User: A tyrosine on a helix, beside an exposed strand edge, marks this site on a bacterial DNA methylase N-4/N-6 domain-containing protein.

The target is METRICDFPHCKDFNGNCSVPGQDGLPVQCVGSWAEDKYYFLEKYLNATCEVRRCFTDKGNAVFIDLFAGPGNCIIRSTQSEISGGGVRALNREQAPFNEYHFYDILKVNIEALQSRIGDNPHYCKIR

The starting minibinder is MSLAELIADIVLEFLPKKPYIIVNLSDDDNFVILEVKKEKGKLDFSFFSKPGTSKKLKEEVKKAIEIIEKKANS

How should I read each round?

Advisor: Every structure and outcome here is a computed prediction, with no experimental check. Each round makes replacements in the reference, the best binder so far. Initially, the binder's first strand pairs with the target's strand edge, flanked by contacts from the binder's helix, loops and other strands.

User: What does Glu35Met + Lys50Ile do?

Advisor: It is predicted to be tolerated, leaving the reference in place. Binder Met35 gives up glutamate's hydrogen bond to target Tyr45, while Ile50 rests against target Trp34 and Phe41 as lysine does. A hydrocarbon surface may be enough for those rings.

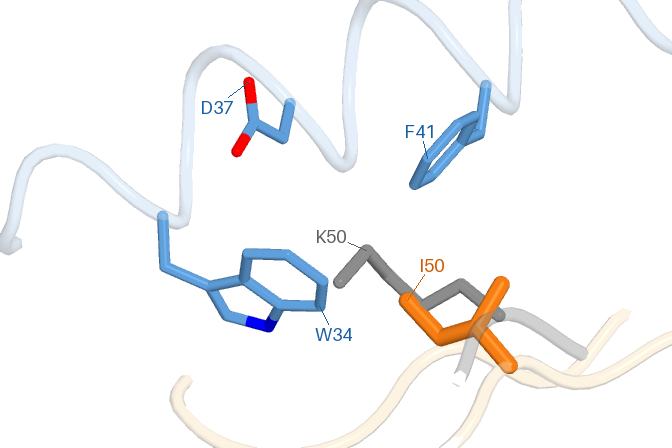
Lys50Ile beside target Trp34, Asp37 and Phe41, with the old side chain gray, the new one orange and target residues blue. Each close-up shows one of several predicted models, with close polar atoms joined by dashes; a bond that most other predictions lack is treated as absent in the text.

User: And Pro19Ser + Tyr20Glu + Ser26Asn + Ile33Tyr?

Advisor: Predicted binding is reduced, so the set is dropped. Binder Glu20 keeps the backbone pairing but loses tyrosine's contact with target Phe98. A carboxylate probably suits this largely nonpolar patch poorly, though the other replacements could share the blame.

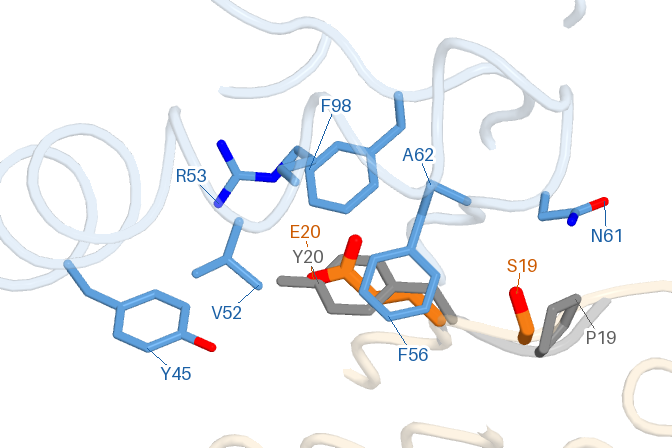
Tyr20Glu + Pro19Ser with target Arg53, Phe56, Asn61 and Phe98.

User: What about Asp29Leu + Glu39His?

Advisor: Predicted binding is about unchanged, and neither is kept. Binder Leu29 trades a backbone hydrogen bond to target Trp34 for packing against target Phe14 and Trp34. Binder His39 loses glutamate's contact with target Phe56.

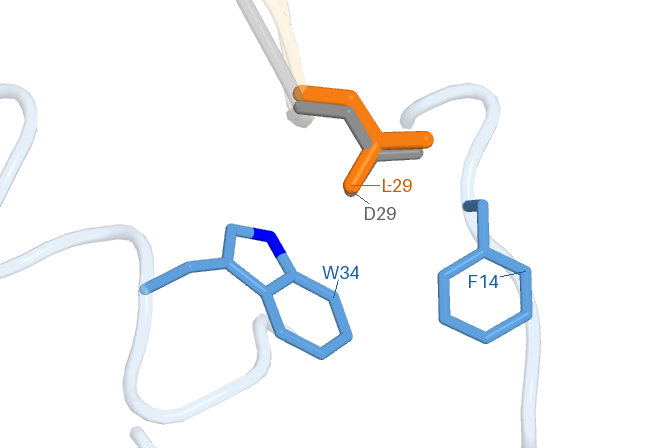
Asp29Leu beside target Phe14 and Trp34.

User: How does Lys18Asn + Leu25Phe + Asp28Glu + Lys38Ile fare?

Advisor: It is predicted to be tolerated, without displacing the reference. Binder position 18 loses its salt bridge to target Glu100, while Glu28 gains one to target Arg77, possibly compensating. Binder Phe25 covers target Leu67 and Phe68 as leucine does.

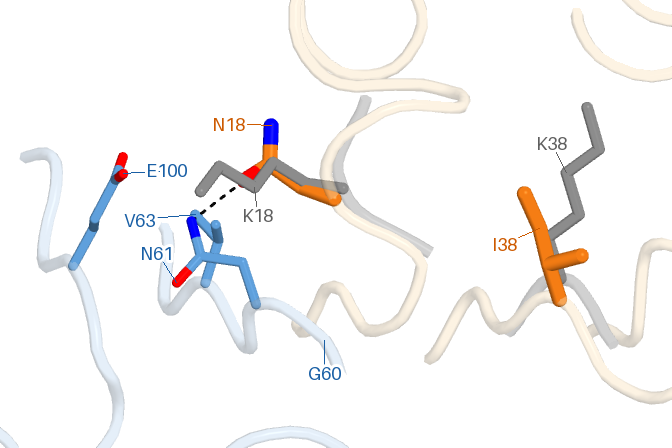
Lys18Asn + Lys38Ile with target Gly60, Asn61, Val63 and Glu100.

User: And Leu3Tyr + Asp29Glu?

Advisor: The modelled interface holds level, so the reference stays. The larger Tyr3 reaches from the binder's helix to target Phe68, but binder position 29 loses its backbone hydrogen bond to target Trp34.

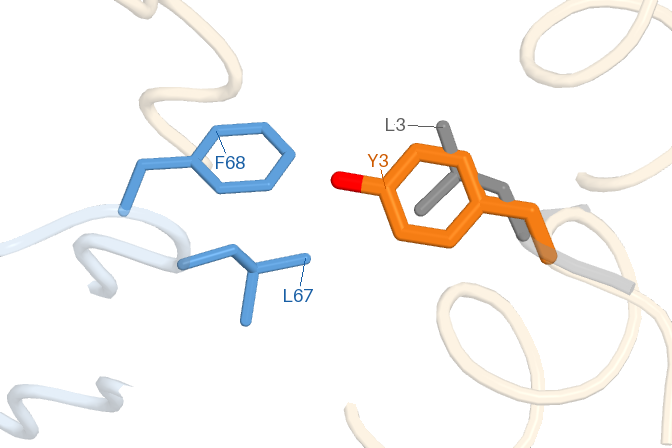
Leu3Tyr beside target Leu67 and Phe68.

User: What happens with Ile10Lys + Ile21Trp + Asp28Glu + Lys50Ile?

Advisor: This design is predicted to bind worse and is set aside. Binder positions 10 and 21 both lose contact with target Ile65, and Lys10 brings positive charge near target Arg128. Binder Glu28 again pairs with target Arg77. Since Asp28Glu and Lys50Ile also appear in tolerated sets, the disturbed packing and charge repulsion are the likelier causes.

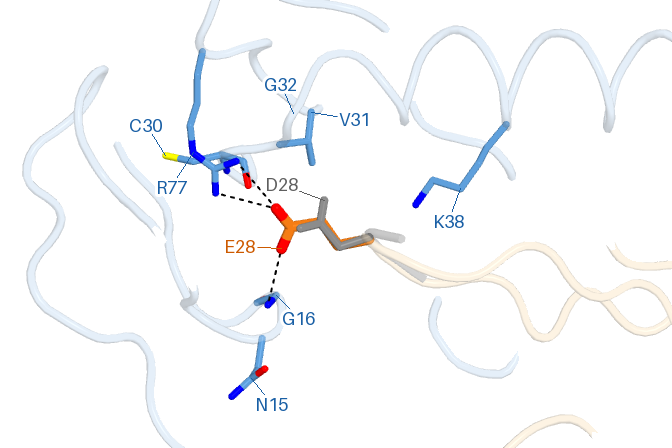
Asp28Glu with target Gly16, Lys38 and Arg77.

User: What about Leu12Ala + Tyr20Asp?

Advisor: It is predicted to diminish binding and is discarded. Binder position 12 makes no lasting target contact in either form, whereas Asp20 loses tyrosine's packing against target Arg53 and Phe98. That again suggests the ring matters, although Ala12 could affect the binder's own fold.

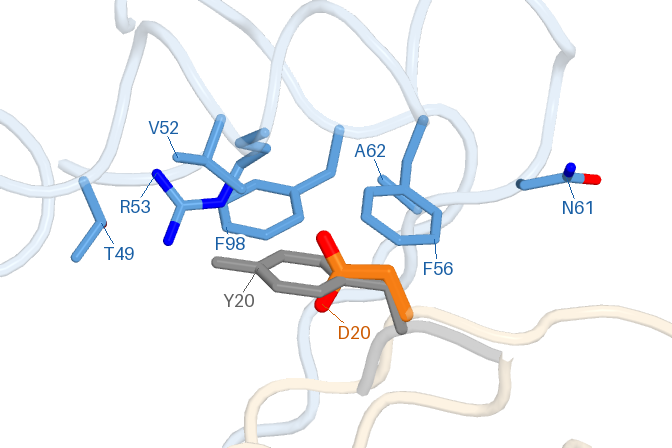
Tyr20Asp with target Arg53, Phe56, Ala62 and Phe98.

User: And Ile22Val + Phe48Met?

Advisor: The pair is predicted to be tolerated, but is not adopted. Binder Val22 still meets target Tyr45, Phe64 and Phe98, and Met48 still touches target Tyr45. These positions seem to accept more than one nonpolar shape.

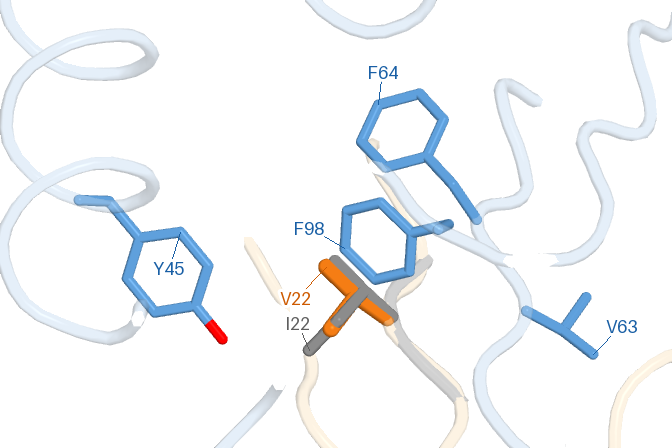
Ile22Val among target Tyr45, Val63, Phe64 and Phe98.

User: What does Phe14Tyr + Asp29Glu do?

Advisor: Predicted binding is essentially unchanged, and the starting design remains the reference. On the binder's helix, Tyr14 adds hydrogen bonds to target His102 and Arg128 but leaves target Val63. Binder Glu29 again only grazes target Trp34.

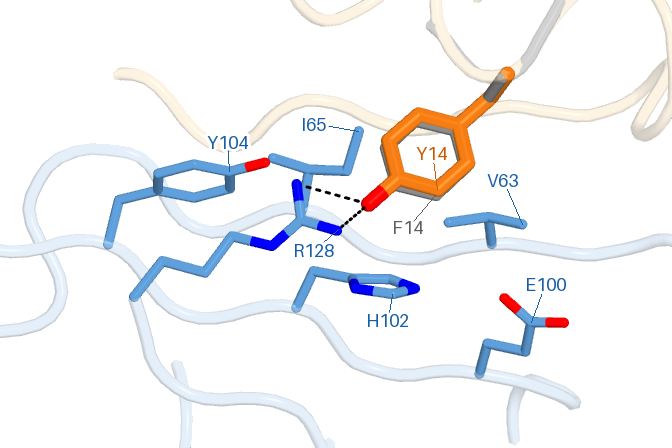
Phe14Tyr with target Val63, Ile65, His102 and Arg128.

User: How about Asp27Pro + Asp28Gly?

Advisor: The modelled interface improves, and this becomes the reference. Binder Pro27 lies against target Phe68, while the backbone hydrogen bond to target Lys38 passes from binder position 27 to Ser26 and Gly28. Rigid proline beside flexible glycine may help the loop fit, and removing neighbouring negative charges could contribute. Neither replacement can be credited alone.

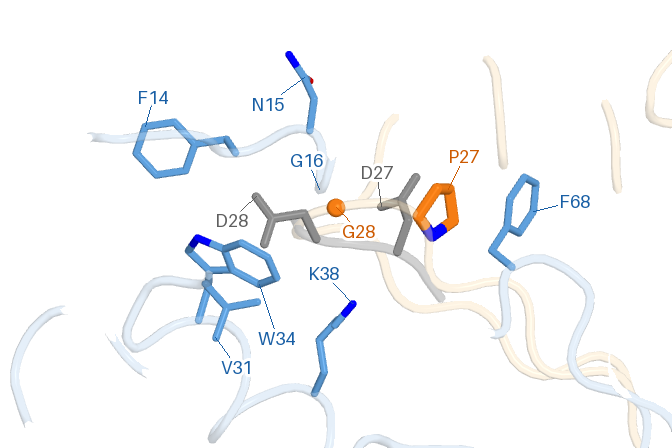
Asp27Pro + Asp28Gly with target Trp34, Lys38 and Phe68.

User: And Lys18Glu + Pro19Gln + Tyr20Phe + Leu25Ser?

Advisor: It is predicted to bind about as well as the new reference, which stays. Binder Phe20 retains target Arg53, Phe56 and Phe98 and adds target Thr49 and Val52, suggesting that the ring matters more than the hydroxyl. Binder Glu18 loses the salt bridge to target Glu100, and Ser25 scarcely reaches target Leu67 and Phe68.

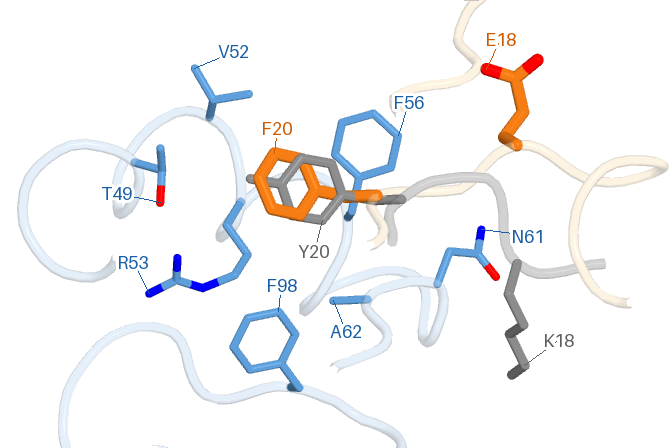
Tyr20Phe + Lys18Glu with target Val52, Arg53, Phe56, Asn61 and Phe98.

User: What about Lys18Ala + Leu25Ala?

Advisor: It is predicted to be tolerated, with neither carried forward. Binder Ala18 keeps only the contact with target Val63, but binder Lys17 takes over the salt bridge to target Glu100, perhaps cushioning the loss. Shortening binder position 25 again sheds packing at little apparent cost.

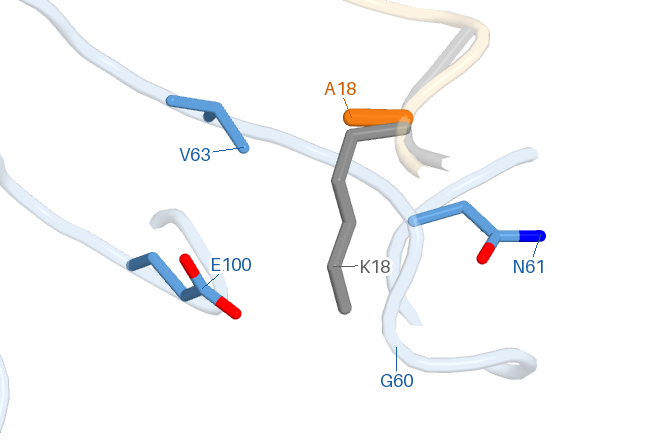
Lys18Ala with target Gly60, Asn61, Val63 and Glu100.

User: How does Phe14Leu + Ile22Thr + Ser26Asp + Asp29Glu fare?

Advisor: It is predicted to boost binding, and all four enter the reference. Binder Thr22, branched like isoleucine, preserves the packing and adds a hydrogen bond to target Tyr45. Binder Asp26 gains a salt bridge to target Lys38, despite approaching the negative target Asp66. Binder Leu14 keeps target Ile65 and His102, and Glu29 keeps target Trp34. The new polar contacts are a plausible explanation, but none is isolated.

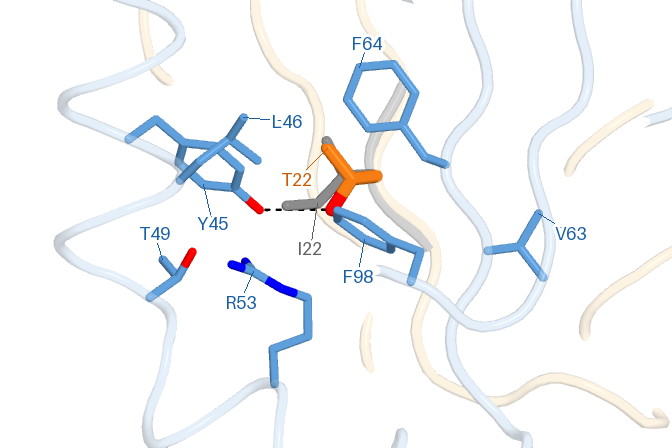
Ile22Thr among target Tyr45, Phe64 and Phe98.

User: And Leu25Ala + Asp26Glu + Pro27Val + Lys38Ala?

Advisor: Predicted binding is about unchanged, so the reference stands. Binder Glu26 preserves the salt bridge to target Lys38 and extends to hydrogen-bond with target Tyr39. Binder Val27 touches target Phe68, so that contact does not require proline.

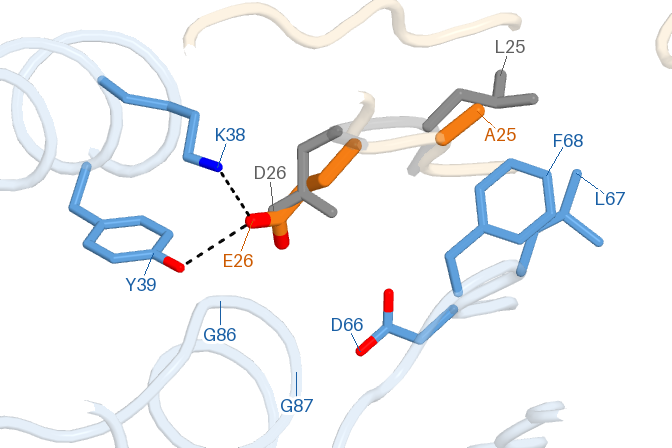
Asp26Glu + Leu25Ala with target Lys38, Tyr39, Asp66, Leu67 and Phe68.

User: What does Ile21Asn + Glu29Gln do?

Advisor: It is predicted to be tolerated, though not retained. Binder Asn21 stays against target Ile65, unlike the bulky tryptophan earlier. Binder Gln29 still meets target Trp34 and adds a hydrogen bond to the backbone of target Phe14.

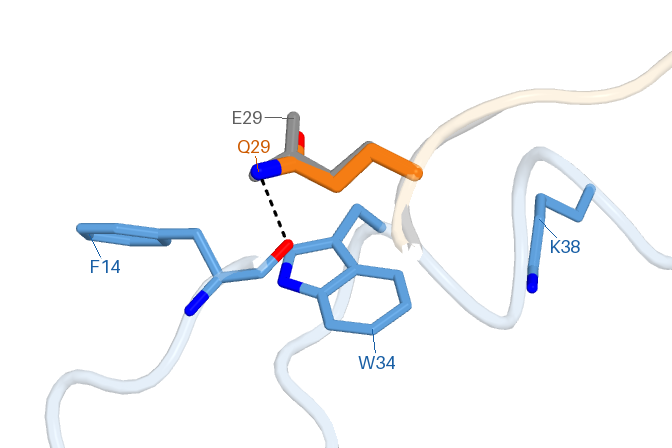
Glu29Gln with target Phe14, Trp34 and Lys38.

User: What about Lys17Glu + Ile21Val + Glu29Ile + Phe31Asn?

Advisor: The modelled interface holds steady, as does the reference. Binder Val21 keeps target Ile65, and Ile29 keeps target Trp34. Binder Asn31 loses target Leu42, but binder Ile33 now reaches target Phe41 and Leu42, possibly standing in for the missing ring.

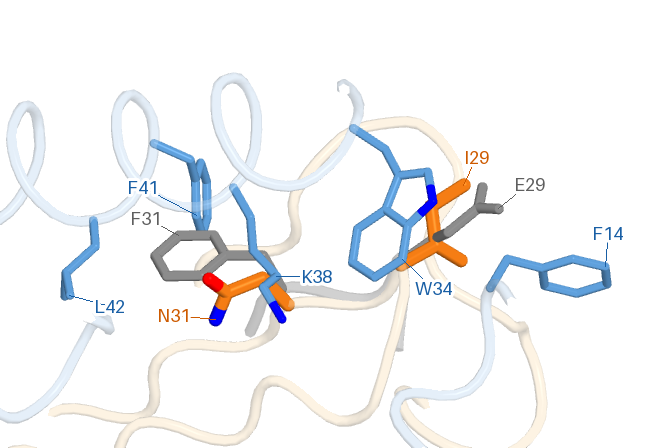
Phe31Asn + Glu29Ile with target Phe14, Trp34, Phe41 and Leu42.

User: And Glu35Lys + Phe48Leu?

Advisor: It is predicted to bind about equally well and is not adopted. Binder Leu48 still touches target Tyr45, but the hydrogen bonds to that tyrosine from binder positions 35 and 22 both disappear. The contacts do not explain why this costs so little, which cautions against crediting Thr22's hydrogen bond for the earlier gain.

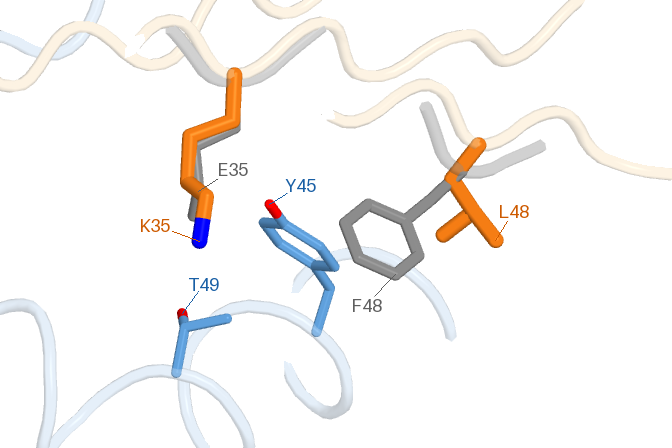
Glu35Lys + Phe48Leu beside target Tyr45 and Thr49.

User: How about Lys17Arg + Phe31Ile + Lys37Glu + Lys50Glu?

Advisor: Predicted binding is roughly unchanged, and the reference stays. Binder Arg17 gains a salt bridge to target Glu100, and Ile31 maintains packing against target Lys38, Phe41 and Leu42. Despite their reversed charges, binder Glu37 and Glu50 still touch target Phe56 and Phe41, respectively.

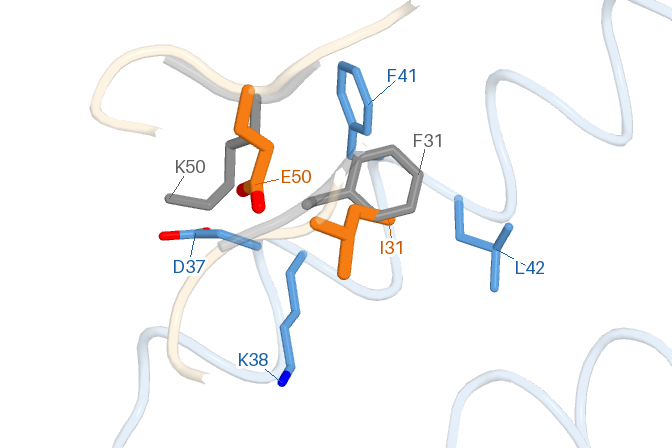
Phe31Ile + Lys50Glu with target Asp37, Lys38, Phe41 and Leu42.

User: Which design is best overall, and what does this target want?

Advisor: The best carries Phe14Leu + Ile22Thr + Ser26Asp + Asp27Pro + Asp28Gly + Asp29Glu. It is predicted to bind better than the start, with a confidently modelled interface.

Its sequence is MSLAELIADIVLELLPKKPYITVNLDPGENFVILEVKKEKGKLDFSFFSKPGTSKKLKEEVKKAIEIIEKKANS

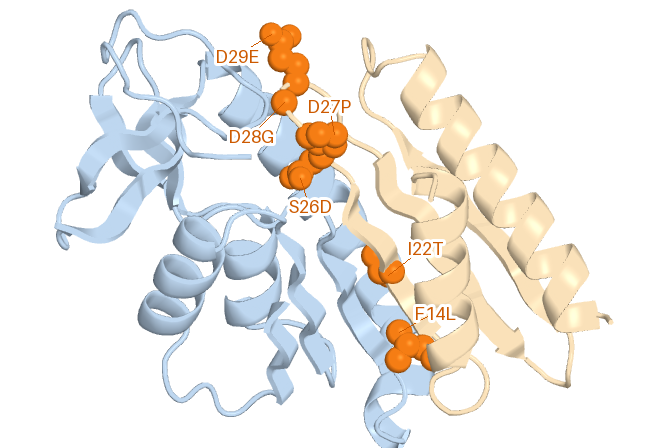
The whole final complex, target pale blue and binder pale orange, with side chains that differ from the start as orange spheres.

The predictions favor a binder strand whose positions 20, 22 and 24 pair with the target backbone from Asn61 to Leu67. Binder position 20 suits an aromatic ring against target Arg53, Phe56 and Phe98, and position 22 a compact, branched side chain beside target Tyr45. Binder positions 10, 14 and 21 cover target Ile65, with nonpolar side chains in the best design.

In the binder's loop, the favored combination is an acidic residue at 26 for target Lys38, proline or valine at 27 for target Phe68, and glycine at 28, though all arrive in grouped replacements. Binder positions 18, 25, 29, 31, 35 and 50 accept varied chemistry.

The predictions argue against an acidic residue at binder position 20, and against combining lysine at 10 with tryptophan at 21.